# Nanobody designs against a Verrucomicrobiota lipoprotein-domain protein

The target was a Verrucomicrobiota protein containing an ABC-type transport auxiliary lipoprotein component domain. The site combined a strand surface with neighboring loops, one of them acidic.

Target sequence: MNRLPASRAASLLAVALTAAGCASYQLGPVNPAIPAGQAVEVGLFQNATPLPGLAESVNASIRRELQRDGTFALATADDGDVLLTGSIDTYRRSPVSFQPRDILTVRDFEVELITRVRAAEKATGQVLLDRELTGRTTVRLGGDLASAERQALPLLANDLAKQAVALLAEGGW

Starting nanobody (113 residues): EVQLVESGGGVVQPGGSLRLSCVASRIIFSDDYFAWYRQTPGNQRDWLATITSKGRTYYADSVKGRFTVSRDNAKNTVYLQMNSLRPEDTALYYCRDLTFGYWGQGTLVTVSS

The predicted pose of the binder on its target:
């Protein structure tokens, strides 16, 4: 009878050892868990790129994503528990497709927004998140490049916001 | 590149008071959040107090009631008023901005007879 319980215990230990097989994770938990329902205050997002309007787009998208996600409350005054800030450092674009009859003319671009996102707990000074994120989208060059880029900004900001809120909600696991 | 400069450290007797200053430059001071920390040799920096952009304050239990953080936006300065000082308050005191995470160089406080 003990062999059956021992076999199940050994199987559970083997699964646990497999899950813990990432010994390189000796760093332990990087971020403590943030209790659900804590209020997040979206602070300054500095724009170091030549593209105007990024800071406002990113800030607005993060606020929308916090409300949509629902794990945290969105602070509307300075009474939030967590201060979320960032620096929008780099905008890149890369061709990903060309015109069917003119392979030297780009039709579609992948665009990337490289942003450092930081979260700090106000009442402890603890850094909960300090990561480089990359927002991505694909844009069709239908008219001029400036128009295509302006239309891409909300999409980049939305993608970045989803990543930032997901990391904040899943930190400390 | 944010620059934070602490001052006001020195030697004080137990039970005495001291006021630290942190002057910030190259940031939008009125929108930033600041915190005070202290560090003894061989230990991590301990959080003491936070002040928000609108003046809300938070304190560690170890200093609550003895220390007061304040700010003067016209002077781009954050203060730490330290009262009823004890020998265990002897440490290097740091200012930090919470928006970008920069540290000052620290100012030494020694509480001794």
């Amino acid at each position: 009878m003990n062999r059956l319980p021992a076999s199940r215990a050994a199987s559970l230990l083997a699964v646990a050892l497999t899950a813990a097989g990432c010994a390189s994770y000796q760093l332990g938990p990087v971020n403590p868990a943030i209790p659900a329902g804590q209020a997040v205050e979206v602070g300054l997002f500095q724009n170091a790129t030549p593209l105007p309007g990024l800071a406002e787009s990113v800030n607005a998208s993060i606020r929308r994503e916090l409300q949509r996600d629902g794990t945290f409350a969105l602070a509307t005054a300075d009474d939030g528990d967590v201060l979320l800030t960032g620096s929008i450092d780099t905008y890149r674009r890369s061709p990903v497709s060309f015109q069917p009859r003119d392979i030297l003319t780009v039709r579609d671009f992948e665009v990337e927004l490289i942003t450092r996102v930081r979260a700090a707990e106000k009442a402890t000074g603890q850094v909960l998140l300090d990561r480089e994120l990359t927002g991505r989208t694909t844009v069709r060059l239908g008219g001029d490049l400036a128009s295509a880029e302006r239309q891409a900004l909300p999409l980049l900001a939305n993608d970045l916001a989803k990543q930032a809120v997901a990391l904040l909600a899943e930190g400390g696991w | 590149e944010v620059q934070l400069v602490e001052s006001g450290g020195g030697v004080v007797q137990p039970g005495g008071s001291l006021r630290l200053s942190c002057v910030a430059s190259r940031i939008i001071f009125s929108d930033d959040y600041f915190a005070w920390y202290r560090q003894t040799p061989g230990n991590q920096r301990d959080w003491l107090a936070t002040i928000t952009s609108k003046g809300r304050t938070y304190y560690a239990d170890s200093v609550k009631g003895r220390f007061t953080v304040s700010r003067d936006n016209a002077k781009n300065t954050v203060y730490l008023q330290m009262n009823s000082l004890r020998p265990e308050d002897t440490a290097l005191y740091y200012c930090r901005d919470l928006t970008f995470g920069y540290w000052g160089q620290g100012t030494l406080v020694t509480v001794s007879s």

Numbering runs sequentially along each chain. At the start, the binder's CDR3 lay against target Leu44 and Thr85, its CDR1 reached Glu41, and its CDR2 met Asp78, Asp79 and Lys122. Binder framework residues Tyr37 and Trp47 lay along the target's Ala123–Gly125 loop. All structures and outcomes here were predicted by models, and none was checked by experiment.

## 1. Lys54→Arg + Phe100→Val

This pair ranked far worse than the starting design. Lys54 in CDR2 had rested against target Asp78, and Phe100 in CDR3 against Leu44. The variant had no reliable pose, leaving the two effects unresolved.

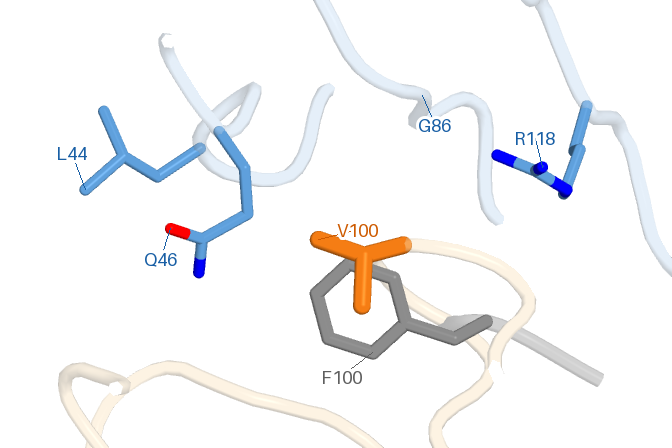
Phe100→Val near target Leu44, Gln46, Gly86 and Arg118, with the old side chain gray, the new one orange and target residues blue. In every panel, a dashed line is a polar contact in that particular model; some don't hold up in repeat predictions, and the text doesn't count them.

## 2. Phe100→Val

Alone, this mutation ranked worse than the start. Valine is hydrophobic but much shorter than phenylalanine, so it may have covered target Leu44 poorly, though no dependable pose confirmed this.

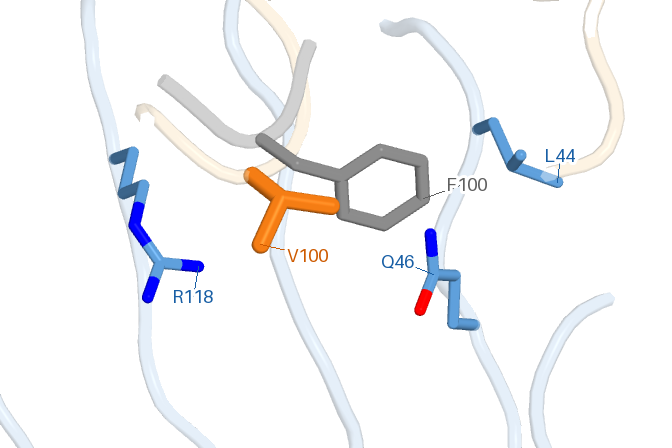
Phe100→Val with target Leu44, Gln46 and Arg118.

## 3. Lys54→His + Phe100→Trp

Predicted affinity fell steeply. Histidine offered little positive charge beside target Asp78, and tryptophan needed more room near Leu44. Either could have mattered, but the binder could not be placed with confidence.

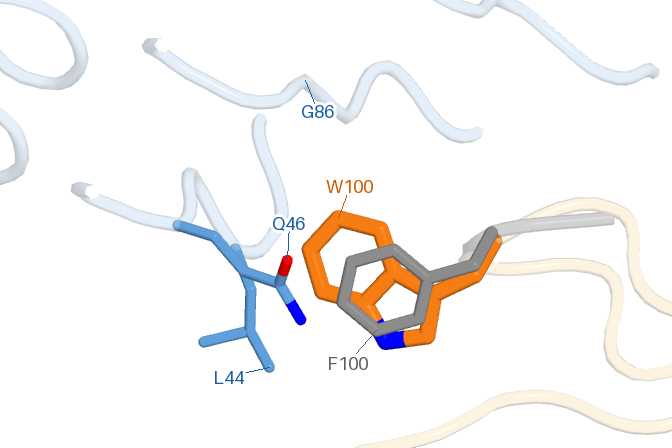
Phe100→Trp with target Leu44, Gln46 and Gly86.

## 4. Tyr58→Phe + Leu98→Ile

These mutations were expected to hurt badly. Tyr58 in CDR2 had packed against target Lys122 and Ala123, while Leu98 in CDR3 only grazed Leu83, Thr85 and Arg118. Losing a hydroxyl and moving a branch point were small changes, and without a trustworthy pose the large penalty went unexplained.

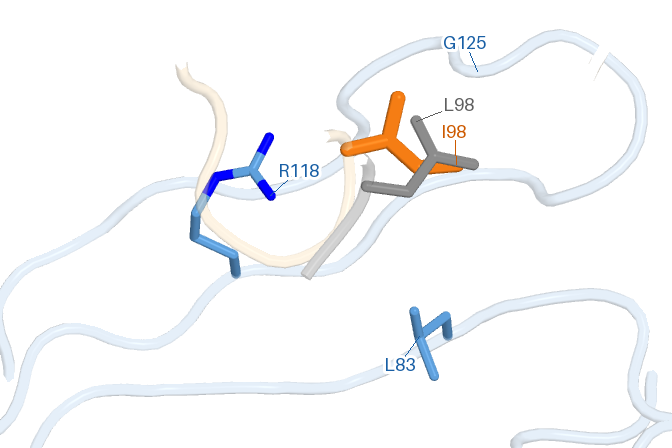
Leu98→Ile with target Leu83, Arg118 and Gly125.

## 5. Lys54→Arg + Gly101→Leu

The design ranked better than the start and became the current lead. Arg54 kept a positive side chain against target Asp78. In CDR3, Gly101 had hardly reached target Arg118, whereas leucine packed against both Arg118 and Val127. Covering their nonpolar carbons plausibly outweighed binder Thr52's lost packing on Lys122, although neither mutation was isolated.

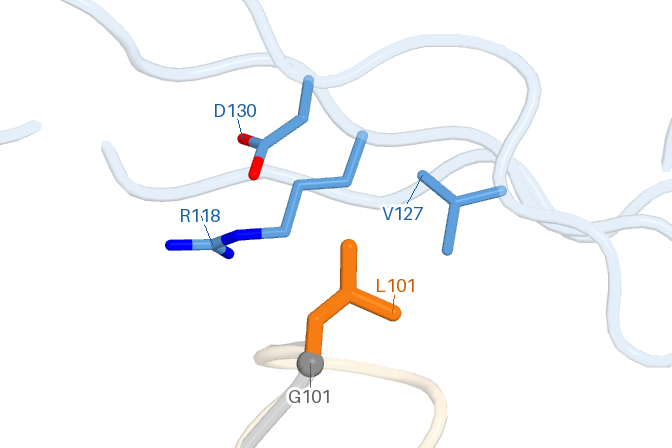
Gly101→Leu with target Arg118, Val127 and Asp130, the old binder laid onto the new pose.

## 6. Tyr33→Asp + Thr99→Ile

Against the current lead, predicted affinity dropped sharply. Tyr33 in CDR1 had hydrogen-bonded to target Glu41 and packed on Leu83 and Lys122. Thr99 in CDR3 had packed on Leu44 and Thr85, with backbone hydrogen bonds to Thr85 and Arg118. No credible pose emerged to show which replacement was responsible.

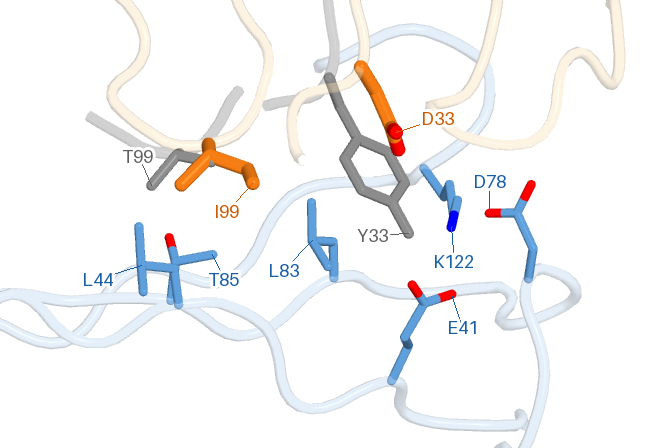
Tyr33→Asp + Thr99→Ile with target Glu41, Leu44, Asp78, Leu83, Thr85 and Lys122.

## 7. Arg56→Lys + Tyr58→Leu

This CDR2 pair ranked worse. Arg56 had formed a salt bridge with target Asp78 and packed on Asp79, but lysine merely packed on Asp78. Leu58 still met Lys122 and Ala123. The pose shifted, gaining contacts through binder Ile28 and Tyr37 but separating Thr50 from target Lys122 and Phe100 from Leu44. Arginine's broad charged tip may have suited the acidic loop better.

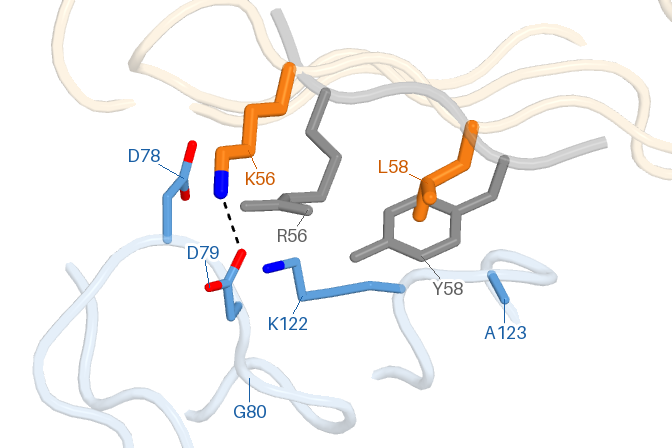
Arg56→Lys + Tyr58→Leu with target Asp78, Asp79, Gly80, Lys122 and Ala123.

## 8. Tyr58→Gly

The mutation was expected to hurt severely. Glycine gave up the packing on target Lys122 and Ala123 and only brushed Asp78. The binder shifted, and its Tyr33 left Glu41, Leu83 and Lys122 for Leu44, while Tyr37 found new contacts along the loop. The ring at position 58 apparently helped hold the whole orientation.

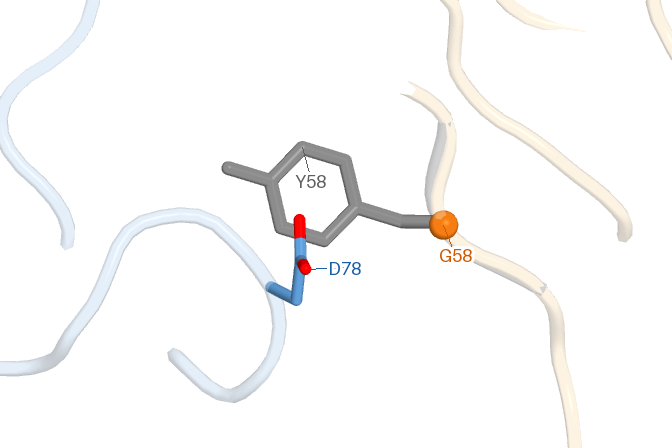
Tyr58→Gly with target Asp78, the old binder laid onto the new pose.

## 9. Arg54→Glu + Leu98→Thr

This design ranked far below the current lead. Glutamate put a negative charge where arginine had met target Asp78, and threonine reduced the nonpolar surface near Leu83, Thr85 and Ala120. Repulsion was a plausible cause, but the pose was too uncertain to tell.

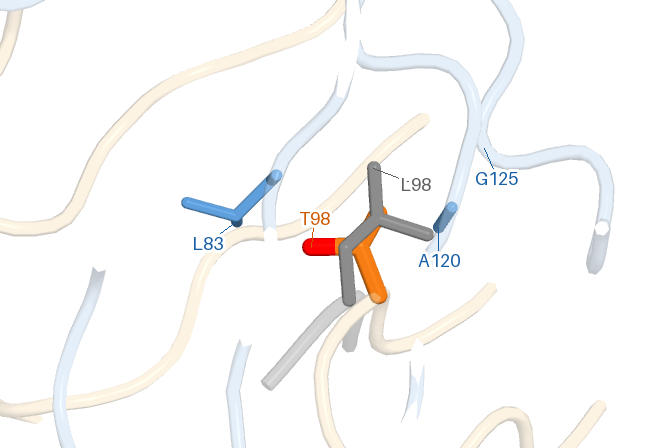
Leu98→Thr with target Leu83, Ala120 and Gly125.

## 10. Arg54→Asn + Phe100→Thr

Predicted affinity fell a long way. The pair removed both the positive charge beside target Asp78 and the ring that lay on Leu44 and Gln46. Small polar residues may have replaced neither role, though no reliable pose was found.

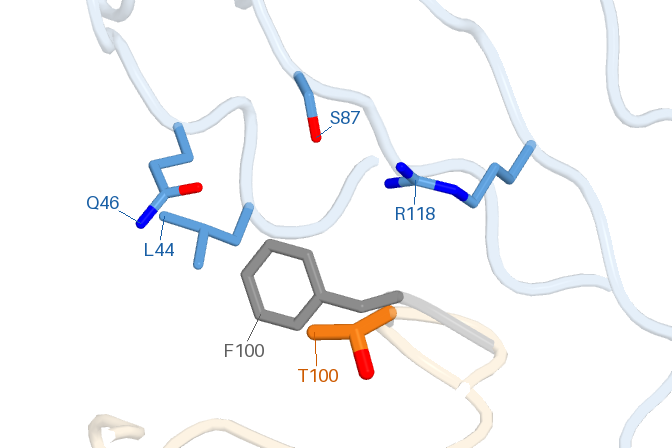
Phe100→Thr with target Leu44, Gln46, Ser87 and Arg118, the variant laid onto the earlier design's pose.

## 11. Asp31→Met

The mutation was expected to help, and it was carried into the current lead. Asp31 in CDR1 had made no stable contact, and methionine only skimmed target Leu44, while binder Arg56 lost its salt bridge to Asp78. The contacts hardly explained the gain. An uncharged, greasy side chain may simply have been more comfortable near the leucine.

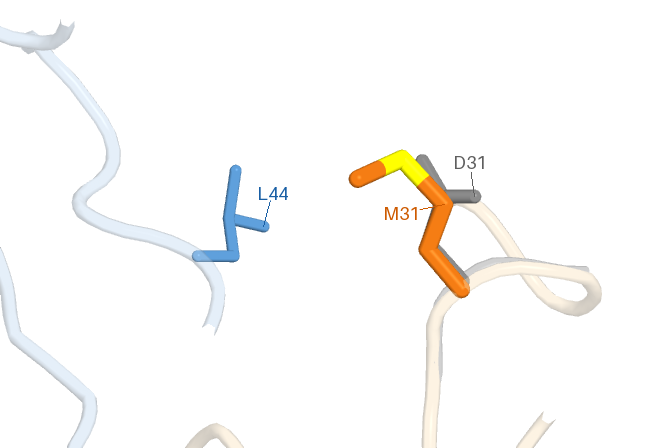
Asp31→Met with target Leu44.

## 12. Phe100→Val

On the updated lead, this mutation ranked worse. Phenylalanine had packed on target Leu44 and Gln46, whereas valine just grazed Gln46 and Arg118. Binder Thr99 also lost its backbone hydrogen bond to Arg118. As in design 2, valine seemed too short for this surface.

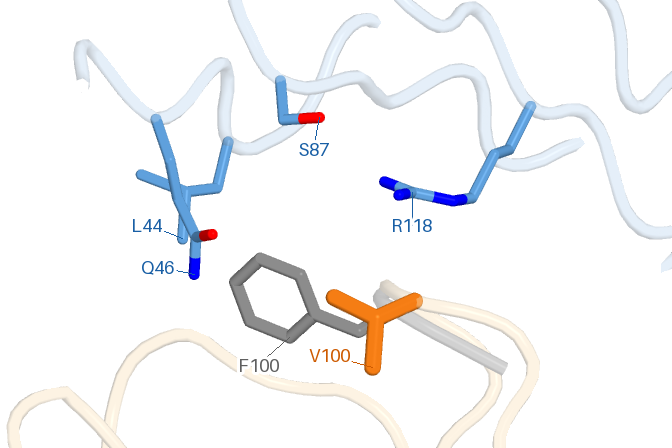
Phe100→Val with target Leu44, Gln46, Ser87 and Arg118.

## 13. Tyr33→Arg + Phe100→Tyr

Together these ranked far worse. Arginine replaced a ring that had hydrogen-bonded to target Glu41, possibly bringing like charge close to Lys122. Tyrosine added a hydroxyl to the ring on Leu44 and Gln46. Without a confident placement, neither could be singled out.

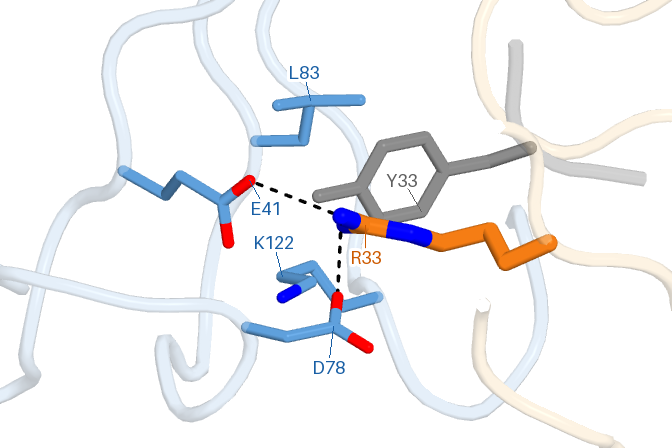
Tyr33→Arg with target Glu41, Asp78, Leu83 and Lys122.

## 14. Thr99→Val + Leu101→Phe

Predicted affinity rose, making this the current lead. Valine, threonine's nonpolar counterpart, kept the packing on target Leu44 and Thr85 and the backbone bond to Thr85, though not the one to Arg118. Phe101 added Ala120 to leucine's contacts with Arg118, Val127 and Asp130, and binder Met31 settled onto Leu44. Broader nonpolar coverage probably helped, with the credit undivided between the mutations.

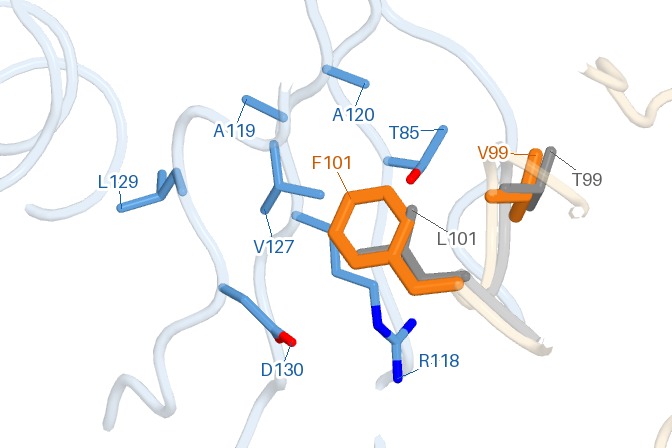
Thr99→Val + Leu101→Phe with target Thr85, Arg118, Ala119, Ala120, Val127, Leu129 and Asp130.

## 15. Tyr33→Asp

The design ranked about level with the current lead, which was retained. Aspartate lost target Glu41 but kept Leu83 and formed a salt bridge with Lys122. Binder Thr52 moved its hydrogen bond from Asp78 to Asp79, Arg54 bonded to the Ala77 backbone, and Met31 left Leu44. These trades seemed to cancel. That cast suspicion on Ile99 in design 6, although the background differed.

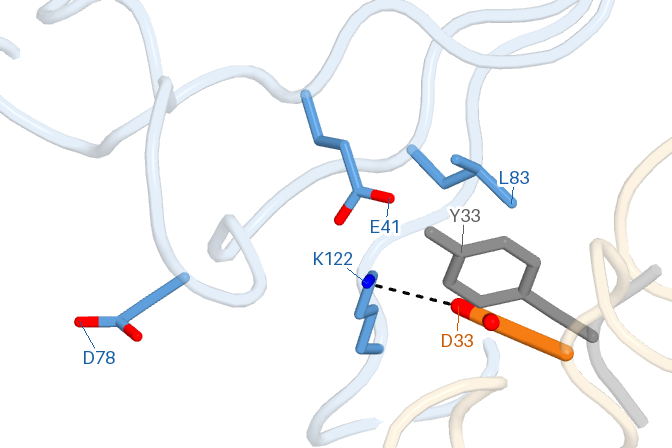
Tyr33→Asp with target Glu41, Asp78, Leu83 and Lys122.

## 16. Ile28→Asn + Phe101→Trp

A large fall in predicted affinity followed. Ile28 in CDR1 had packed on target Leu44, which polar asparagine scarcely reached. Tryptophan added Ala119 to the Phe101 contacts, but binder Trp47 lost Gly125, and both Thr52 and Tyr58 lost their packing on Lys122. Either an uncovered leucine or an oversized ring could have loosened the fit.

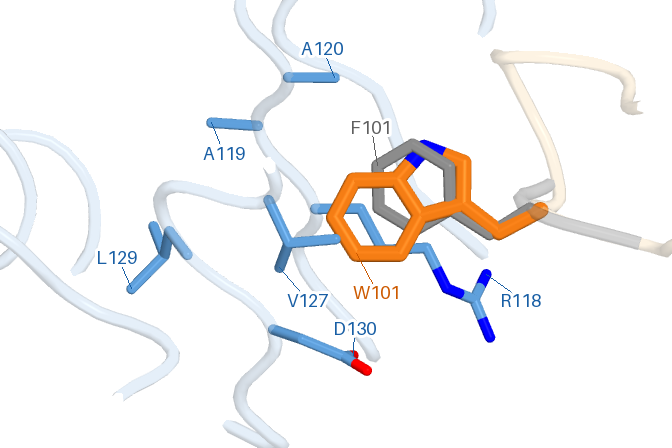
Phe101→Trp with target Arg118, Ala119, Ala120, Val127, Leu129 and Asp130, the old binder laid onto the new pose.

## 17. Val99→Tyr

This mutation was expected to hurt. Tyrosine hydrogen-bonded to the target's Leu44 backbone and packed on Leu83 and Thr85, but gave up valine's packing on Leu44 and its backbone bond to Thr85. Binder Thr52 also stopped packing on Lys122. The ring was probably too large for this close approach to the strand.

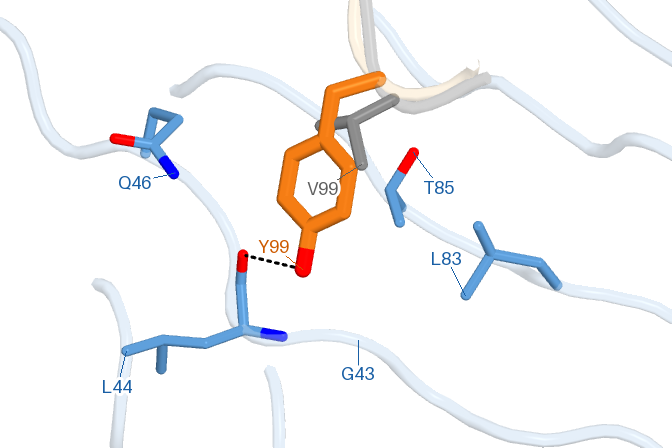
Val99→Tyr with target Gly43, Leu44, Gln46, Leu83 and Thr85.

## What this target wants from a binder

The best was design 14, carrying Asp31→Met + Lys54→Arg + Thr99→Val + Gly101→Phe. It ranked far better than the start, with a moderately confident predicted interface.

Final sequence: EVQLVESGGGVVQPGGSLRLSCVASRIIFSMDYFAWYRQTPGNQRDWLATITSRGRTYYADSVKGRFTVSRDNAKNTVYLQMNSLRPEDTALYYCRDLVFFYWGQGTLVTVSS

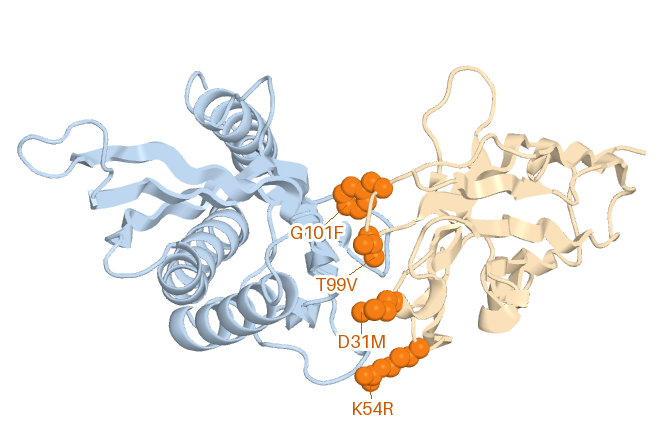
The final complex, target pale blue and binder pale orange, with side chains that differ from the start as orange spheres.

The predictions favored nonpolar cover for the strand surface and its edge. Binder Ile28, Met31 and a compact Val99 surrounded target Leu44, with the backbone of residue 99 bonded to Thr85. Phe100 lay on Gln46, and Phe101 spread across Arg118, Ala120, Val127 and Asp130.

At the loops, the favored designs placed binder Arg54 and Arg56 beside target Asp78 and Asp79, with Thr52 hydrogen-bonding to Asp78. Binder Tyr58 and Thr50 held Lys122, while Tyr37 and Trp47 lined Ala123–Gly125. Position 33 accepted either tyrosine bonded to Glu41 or aspartate paired with Lys122.

The clearest changes to avoid, on these predictions, were stripping the side chain from position 58, shrinking Phe100 to valine and enlarging Val99 to tyrosine. Losing the positive charge at 54, replacing Leu98, making 28 polar and putting tryptophan at 101 also looked unfavorable, but were seen only alongside other mutations.